# Side-chain preferences of a nanobody designed against an Rrf2 family regulator

The starting design was a nanobody (VHH) modelled with its CDR3 loop lying across a mostly helical surface of the target, an Rrf2 family transcriptional regulator from Pseudomonadota. All structures and effects on binding were predicted by computer, and none was measured experimentally.

Target sequence: MRLTRYTDYGLRTLIYLGLKPEGLSTVPEIAACYGISEHHLTKIVGALAHLGHIRTLRGRNGGFSLARK

Starting nanobody: QVQLVESGGGLVQAGGSLRLSCAASGRTDIIEAYGWFRQAQGKEREFVATISVGDGSTYYTNSVKGRFTISRDDATNTVYLQMNSLKPEDTAIYYCAAADMDFGPVGYLEFLYDYWGQGTQVTVSS

Modelled complex:
Amino acid sequence: MRLTRYTDYGLRTLIYLGLKPEGLSTVPEIAACYGISEHHLTKIVGALAHLGHIRTLRGRNGGFSLARK
Amino acid sequence: QVQLVESGGGLVQAGGSLRLSCAASGRTDIIEAYGWFRQAQGKEREFVATISVGDGSTYYTNSVKGRFTISRDDATNTVYLQMNSLKPEDTAIYYCAAADMDFGPVGYLEFLYDYWGQGTQVTVSS
């Protein structure tokens, strides 16, 4: 089985969120951490949110975090 | 930076077949997946099929499985949708779309696609 770039970066995003003690993360924050474009990470976050793996909060102080189980 | 042009739409009787083409040009080297979406009058645009540029994996919405086949010719950067056993409910404007990241099984999500064609009308008469 071949690991797509989406799967790789999606897993990295979930690991990042799981290791963060508290608070919300943002696209610029995680994109900078892994050296990926904000454009691509926005798509990844959107897909993860659609699947129910992350929870998003809109607005000036918004971001996303792991979804409650 | 990527242009997509659909062709092959038209009027066809129920039970018939039609083949749509999507010619891709421009920066096609950045494209990792292509998809077909459709929009019937008064309804939201819906996913039909997607194909990965890398390994050729395909995914289809349930209502077209076994009837529609997505394929791609790498040499010409052309994507096809072979539509067999057409039904009146297949009537819609069909759009070709392209994404710069392959999302595999979740490639049905419309917001993942960056580039879109103008659409081609398919009308299936009963």
């Amino acid at each position: 089985m071949r690991l797509t770039r989406y799967t790789d970066y999606g897993l990295r995003t979930l690991i990042y969120l799981g290791l963060k003690p508290e608070g919300l993360s943002t696209v610029p924050e995680i994109a900078a951490c892994y050296g990926i474009s904000e454009h691509h990470l926005t798509k990844i976050v959107g897909a993860l949110a659609h699947l129910g793996h992350i929870r998003t909060l809109r607005g000036r102080n918004g971001g996303f975090s792991l979804a409650r189980k | 930076q990527v242009q997509l042009v659909e062709s092959g739409g038209g009027l066809v009787q129920a039970g018939g077949s039609l083949r749509l083409s999507c010619a891709a040009s421009g920066r096609t080297d950045i494209i990792e997946a292509y998809g077909w979406f459709r929009q019937a009058q008064g309804k939201e645009r819906e996913f039909v099929a997607t194909i990965s540029v890398g390994d050729g994996s395909t995914y289809y919405t349930n209502s077209v499985k076994g009837r529609f086949t997505i394929s791609r010719d790498d040499a010409t950067n052309t994507v096809y949708l072979q539509m067999n056993s057409l039904k009146p409910e297949d009537t819609a404007i069909y759009y070709c779309a392209a994404a710069d990241m392959d999302f595999g099984p979740v490639g049905y999500l419309e917001f993942l696609y960056d580039y879109w064609g103008q659409g081609t009308q398919v009308t299936v008469s009963s």

Residues are numbered sequentially along each chain, not by an antibody scheme. Nanobody Met101, Phe103, Val106, Tyr108, Leu109 and Phe111 covered a surface that included target Tyr6, Ile44, Ala47 and His50. Nanobody Glu32 formed a salt bridge with target Arg5, and nanobody Asp100 and Asp114 did so with target Lys43. Each round mutated the best nanobody so far, called the baseline, and was compared with it.

## The helix bearing target Lys43 and His50

Round 1 changed leucine 109 to glutamine. The leucine had rested against target Ala47 and His50. The mutation was predicted to be harmful and was dropped. Glutamine hydrogen-bonded to the histidine but lost the alanine, suggesting that a polar bond did not repay the missing nonpolar contact.

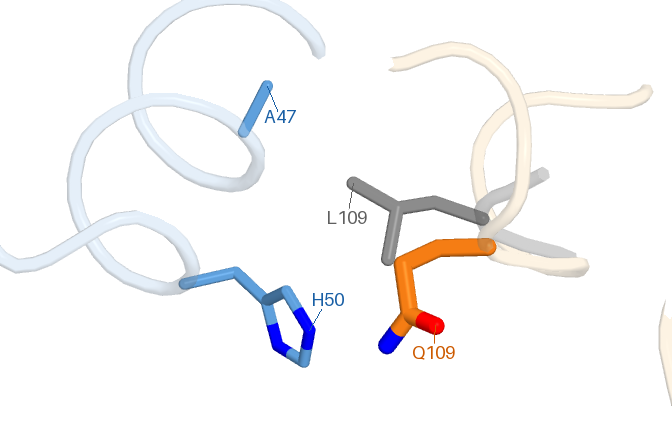
Leucine 109 to glutamine, with the old side chain in gray, the new one in orange, and target Ala47 and His50 in blue. Throughout, dashed lines are the polar contacts of just the one model drawn; some don't hold up in repeat predictions, and the text doesn't count them.

Round 2 combined leucine 109 to glutamine with aspartate 114 to leucine. Besides its salt bridge, the aspartate had hydrogen-bonded to target His39. This pair was predicted to be very harmful, and the nanobody could not be placed reliably. As the penalty exceeded that of glutamine alone, removing the acid probably added to the damage.

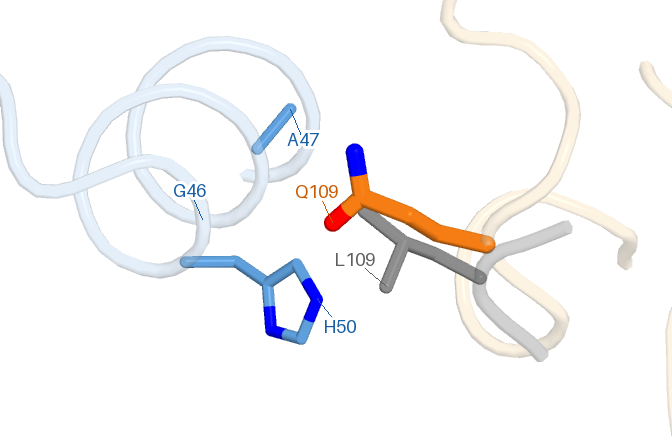
Leucine 109 to glutamine in round 2, beside target Gly46, Ala47 and His50.

In round 3, aspartate 100 to valine accompanied tyrosine 108 to leucine. The aspartate had made polar contacts with target Arg5, His40 and Lys43, and the tyrosine had hydrogen-bonded to target His50. A strongly harmful effect was predicted. No dependable structure emerged; neither new side chain can hydrogen-bond, but their effects could not be separated.

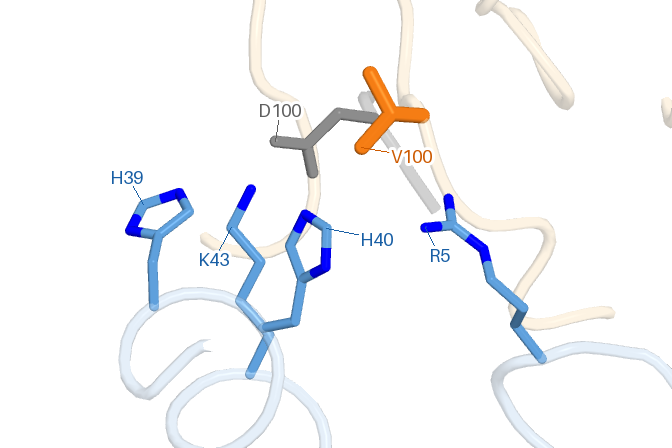
Aspartate 100 to valine among target Arg5, His39, His40 and Lys43.

Round 4 changed aspartate 55 to histidine in CDR2 and leucine 112 to isoleucine in CDR3. The aspartate had grazed target Arg2, while the leucine lay against target Lys43 and bonded to it through the backbone. The mutations were predicted to be harmless but offered no gain, so the baseline stood. His55 made no lasting contact, and Ile112 kept only the backbone hydrogen bond, which may have been the more important interaction.

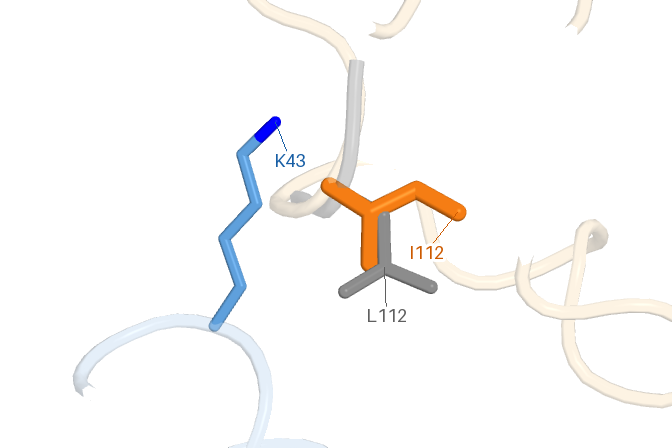
Leucine 112 to isoleucine next to target Lys43.

## Target Tyr6 and the neighbouring helix

Round 5 paired serine 57 to tryptophan with valine 106 to serine. The CDR2 serine had no regular partner, whereas the valine touched target Tyr6 and Leu51. Together they were predicted to be helpful, and both entered the baseline. Trp57 lay against target Arg2, and Ser106 stayed on target Tyr6 while adding a hydrogen bond to it. Either the aromatic ring beside a positive charge or the new polar bond could explain the gain.

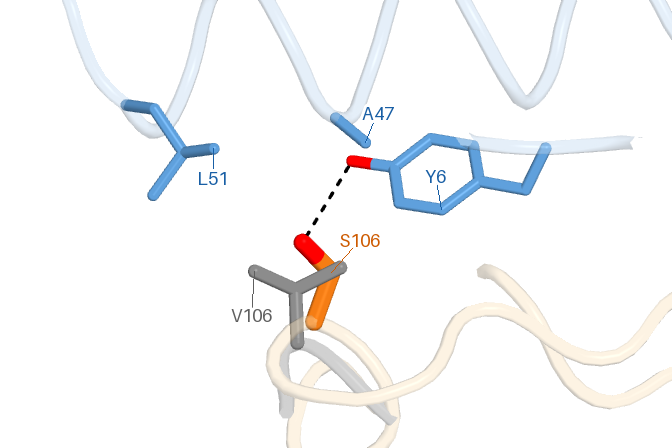
Valine 106 to serine with target Tyr6, Ala47 and Leu51.

Round 6 introduced phenylalanine 103 to leucine and leucine 112 to arginine. Both old residues had contacted target Lys43, and the phenylalanine also met target Tyr6 and Ile44. The variant was predicted to be very harmful to binding, and its placement was uncertain. Loss of the ring and a positive charge near the lysine were both plausible causes.

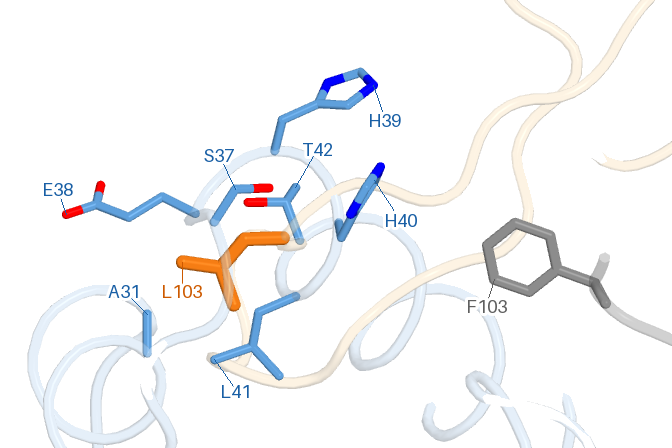
Phenylalanine 103 to leucine, with the variant superimposed on the earlier design's pose and target residues including Glu38, His39 and His40 drawn.

Round 7 changed methionine 101 to tryptophan and glutamate 110 to aspartate. The methionine had sat among target Arg5, Tyr6, His40 and Ile44; the glutamate had no consistent contact. Predicted to be helpful, the pair was carried forward. Trp101 kept those neighbours, reached target Tyr9 and hydrogen-bonded to target His40, while Asp110 remained unengaged. Nanobody Phe111 gained target Ala47, although Phe103 lost target Ile44 and Asp100 lost hydrogen bonds to target Arg5 and His39. The contacts pointed to the tryptophan, but this round did not isolate it.

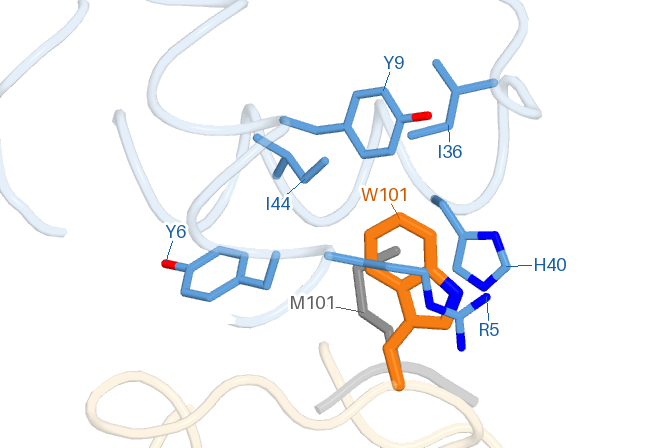
Methionine 101 to tryptophan among target Arg5, Tyr6, Tyr9, His40 and Ile44.

Round 8 combined aspartate 100 to glycine with phenylalanine 103 to tyrosine. The aspartate had engaged target His40 and Lys43, and the ring had touched target Tyr6 and Lys43. The prediction was strongly harmful, with no trustworthy model of the complex. Glycine may have cost polar contacts and loosened the loop, or the added hydroxyl may have fitted poorly.

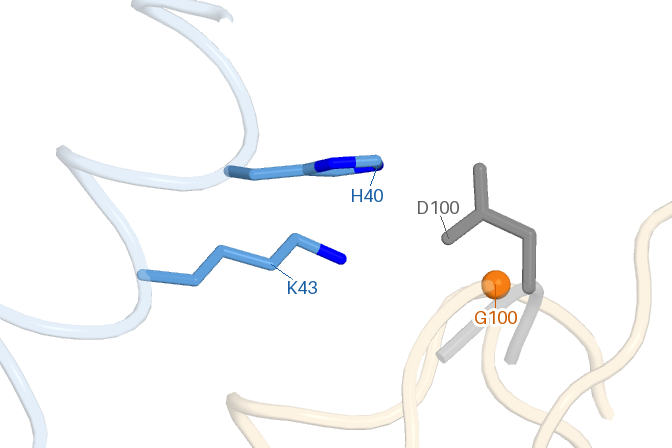
Aspartate 100 to glycine beside target His40 and Lys43.

## The edges at target His50 and Arg2

Round 9 changed leucine 109 to arginine, where the leucine still met target Ala47 and His50. This single mutation was predicted to be very harmful. Like glutamine, arginine hydrogen-bonded to the histidine and left the alanine, and nanobody Phe111 lost that alanine too. Both substitutions suggested that the small methyl group is better covered by a nonpolar side chain.

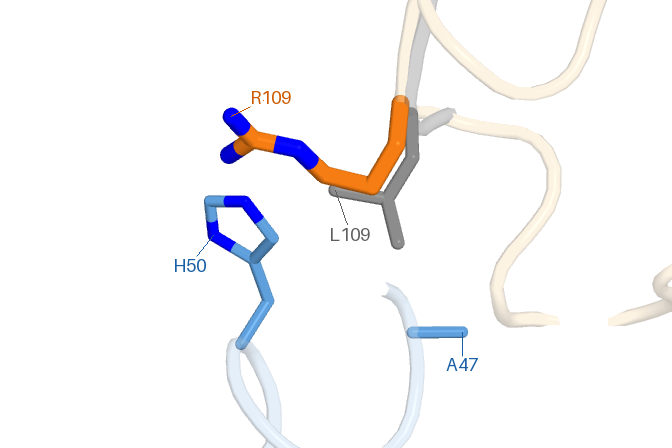
Leucine 109 to arginine with target Ala47 and His50.

Round 10 tested glycine 104 to valine at a position that had only brushed target Arg2. It was predicted to be harmless, with no real benefit, and was not kept. Valine made fuller contact with the arginine, while nanobody Asp100 lost its salt bridge to target Lys43. These changes may have cancelled, or both may have mattered little.

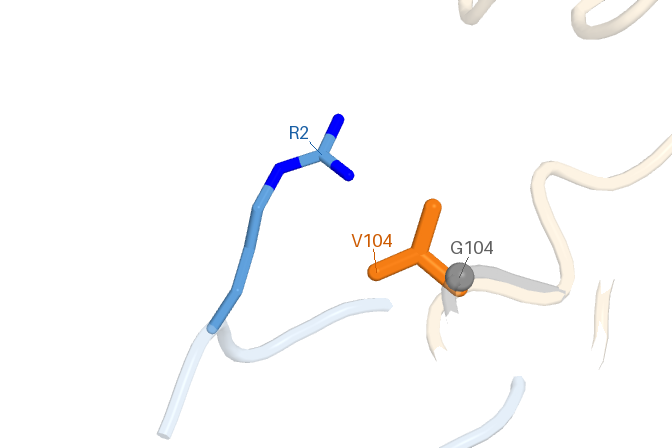
Glycine 104 to valine beside target Arg2.

Round 11 changed aspartate 100 to leucine and aspartate 102 to glutamine. The first acid had engaged target His40 and Lys43, and the second formed a salt bridge with target Arg2. Replacing both was predicted to be highly harmful. The new contacts could not be assigned, but losing negative charge plausibly made the loop a poorer match for this basic surface.

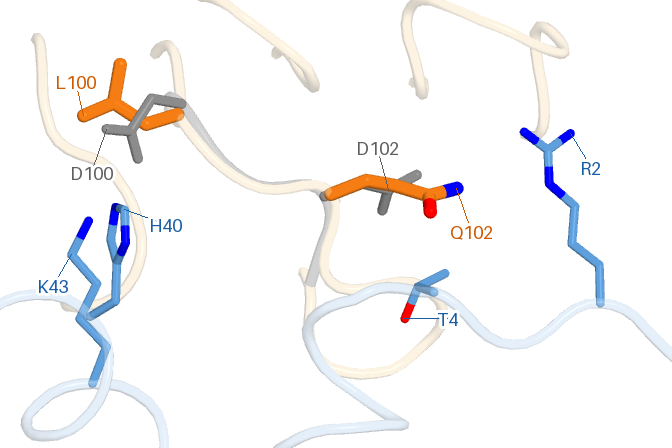
Aspartate 100 to leucine and aspartate 102 to glutamine, with target Arg2, Thr4, His40 and Lys43.

In round 12, tryptophan 57 to serine was joined by phenylalanine 111 to leucine. The tryptophan had leaned on target Arg2, and the phenylalanine covered target Gly46 and Ala47. A very harmful effect was predicted, and the nanobody's position was unresolved. Each mutation removed a flat aromatic surface, so either could have been responsible.

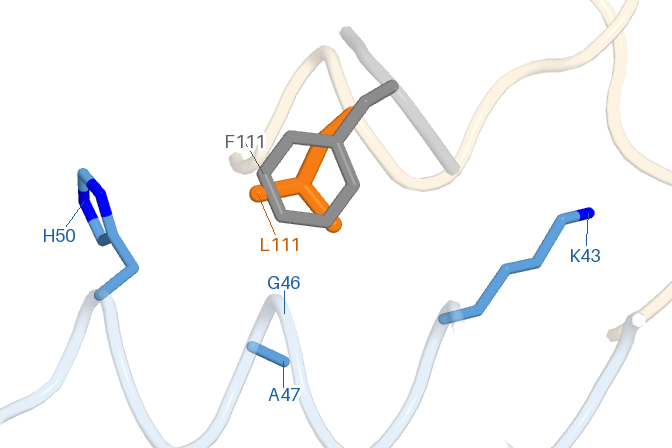
Phenylalanine 111 to leucine near target Lys43, Gly46, Ala47 and His50.

## The surface around target His40 and Ile44, and its margins

Round 13 changed tryptophan 57 to arginine and tryptophan 101 to methionine, replacing the ring on target Arg2 and the ring bonded to target His40. The combination was predicted to be strongly harmful. Met101 kept the tryptophan's neighbours without its hydrogen bond, and nanobody Asp100 regained its backbone bond to target Arg5. Arg57 found no stable partner, and nanobody Ser52, Asp55 and Asp102 all lost polar contacts with target Arg2. Repulsion between the arginines may have contributed.

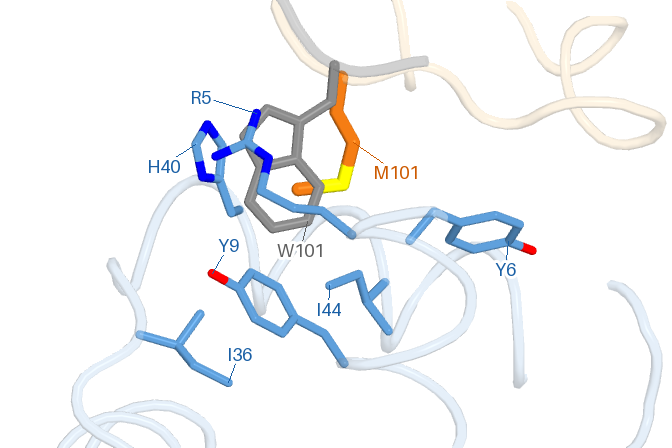
Tryptophan 101 to methionine among target Arg5, Tyr6, Tyr9, His40 and Ile44.

Round 14 introduced phenylalanine 111 to tryptophan and leucine 112 to phenylalanine. The former site had covered target Gly46 and Ala47, and the latter had held target Lys43. These mutations were predicted to be very harmful. Trp111 moved to target His50, while Phe112 kept the lysine and added target Tyr6 and Ala47. Nanobody Asp100 lost its salt bridge, and Tyr108 no longer rested on target His50. The larger rings probably disturbed the loop's fit despite making new contacts.

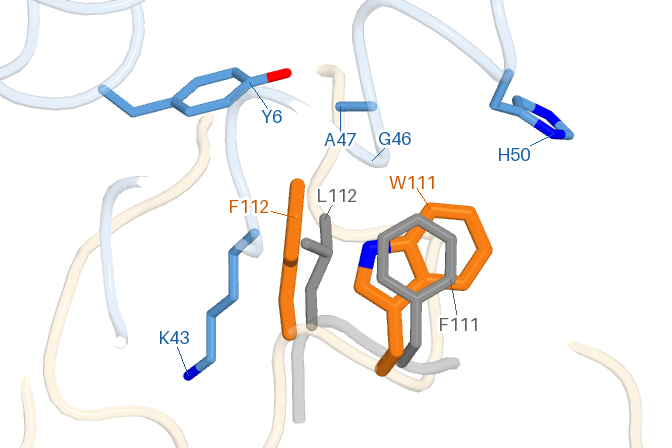
Phenylalanine 111 to tryptophan and leucine 112 to phenylalanine, with target Tyr6, Lys43, Gly46, Ala47 and His50.

Round 15 paired aspartate 102 to threonine with leucine 112 to valine, at residues that had contacted target Arg2 and Lys43, respectively. The predicted effect was highly harmful, and no reliable arrangement was found. Threonine cannot form the salt bridge and valine has a shorter reach than leucine, but the share of each was unknown.

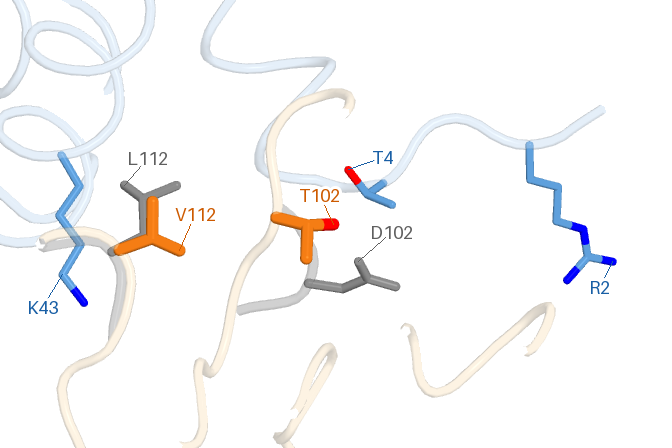
Aspartate 102 to threonine and leucine 112 to valine, with target Arg2, Thr4 and Lys43.

Round 16 changed only tryptophan 101 to phenylalanine. The tryptophan had been surrounded by target Arg5, Tyr6, Tyr9, His40 and Ile44. The smaller ring was predicted to be harmful. It touched the same residues but, like methionine, made no hydrogen bond to the histidine. Tryptophan's advantage therefore seemed to come from its ring NH, its size or both.

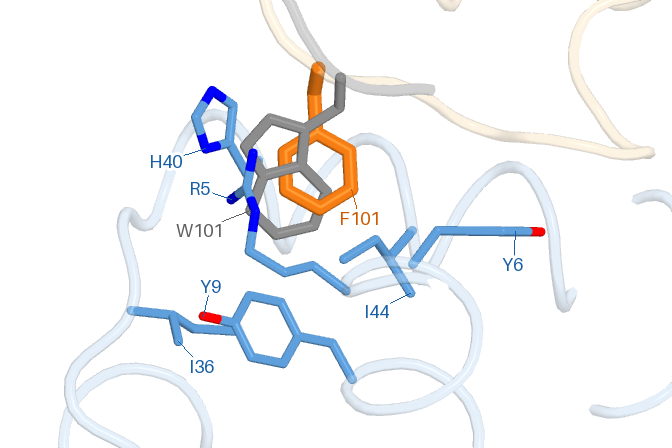
Tryptophan 101 to phenylalanine among target Arg5, Tyr6, Tyr9, His40 and Ile44.

Round 17 tested glutamate 32 to aspartate, shortening the CDR1 acid paired with target Arg5. The mutation was predicted to be harmless and left the baseline in place. The salt bridge survived, suggesting that either length could deliver the charge.

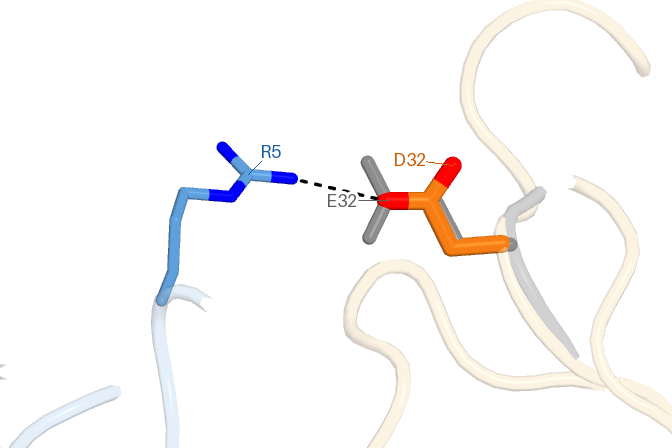
Glutamate 32 to aspartate beside target Arg5.

Round 18 combined glycine 104 to aspartate with leucine 109 to asparagine. The glycine had lightly touched target Arg2, and the leucine had covered target Ala47 and His50. The pair was predicted to be very harmful, leaving the geometry uncertain. This agreed with the other polar replacements of nanobody Leu109, although the new aspartate could also have contributed.

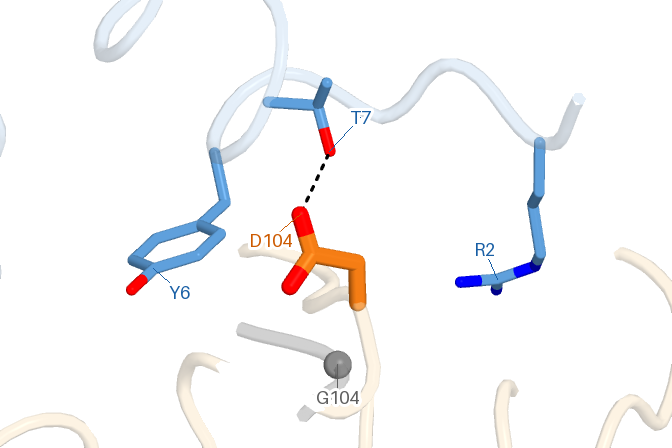
Glycine 104 to aspartate near target Arg2, Tyr6 and Thr7.

Round 19 changed phenylalanine 103 to tryptophan, where the old ring lay against target Tyr6 and Lys43. This mutation was predicted to be helpful and was retained. Trp103 kept both partners and reached target Ile44, probably filling the space more completely, and nanobody Asp102 gained target Thr4. The benefit came even though nanobody Asp100 lost its salt bridge, Tyr108 lost contact with target His50, and Phe111 left target Ala47.

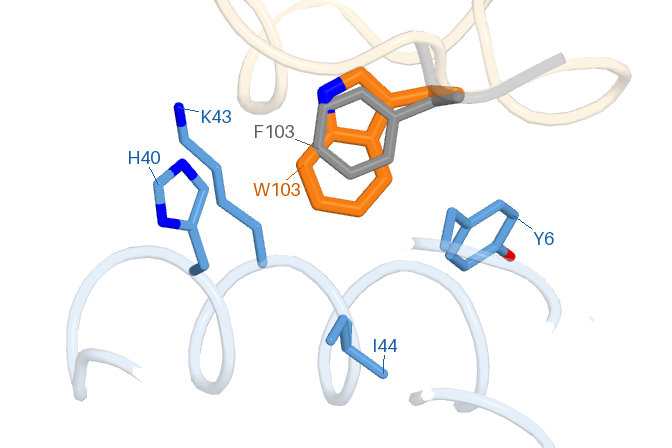
Phenylalanine 103 to tryptophan with target Tyr6, His40, Lys43 and Ile44.

## The whole interface

The best design came from round 19 and carried serine 57 to tryptophan, methionine 101 to tryptophan, phenylalanine 103 to tryptophan, valine 106 to serine and glutamate 110 to aspartate. Its predicted binding was far better than that of the starting design, with moderate confidence in the modelled interface.

Final nanobody: QVQLVESGGGLVQAGGSLRLSCAASGRTDIIEAYGWFRQAQGKEREFVATISVGDGWTYYTNSVKGRFTISRDDATNTVYLQMNSLKPEDTAIYYCAAADWDWGPSGYLDFLYDYWGQGTQVTVSS

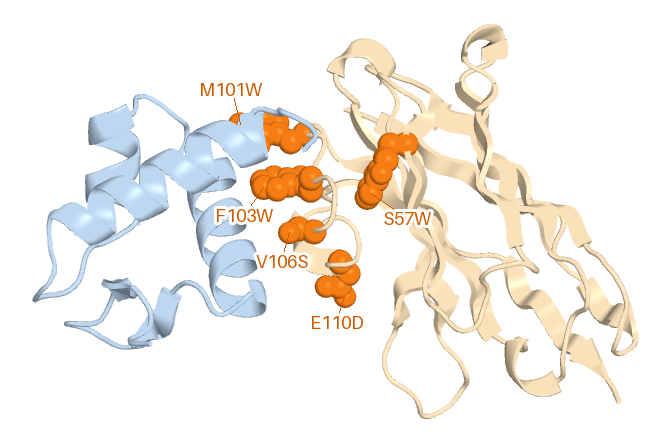
The final complex, with the target in pale blue, the nanobody in pale orange and the side chains that differ from the start as orange spheres.

The predictions favored large aromatic side chains against target Tyr6 and Ile44. Single mutations supported tryptophan over phenylalanine at both nanobody positions 101 and 103, with the former also bonding to target His40. They likewise favored leucine at 109 against target Ala47 and His50. Nanobody Trp57 on target Arg2 and Ser106 on target Tyr6 were supported only as a pair.

Around this core, the favored design placed acids at nanobody position 32 for target Arg5, at 55 and 102 for target Arg2, at 100 for target His40, and at 114 for target His39 and Lys43. Either acid served at 32. The case for Asp100, Asp102 and Asp114 rested on paired mutations, as did that for Phe111 and for leucine or isoleucine at 112.

The predictions argued against polar or charged residues at nanobody position 109 and, less directly, against removing those CDR3 acids, placing arginine near target Arg2 or Lys43, or enlarging positions 111 and 112 together. A new hydrogen bond was not favored when it came at the cost of nonpolar cover on target Ala47.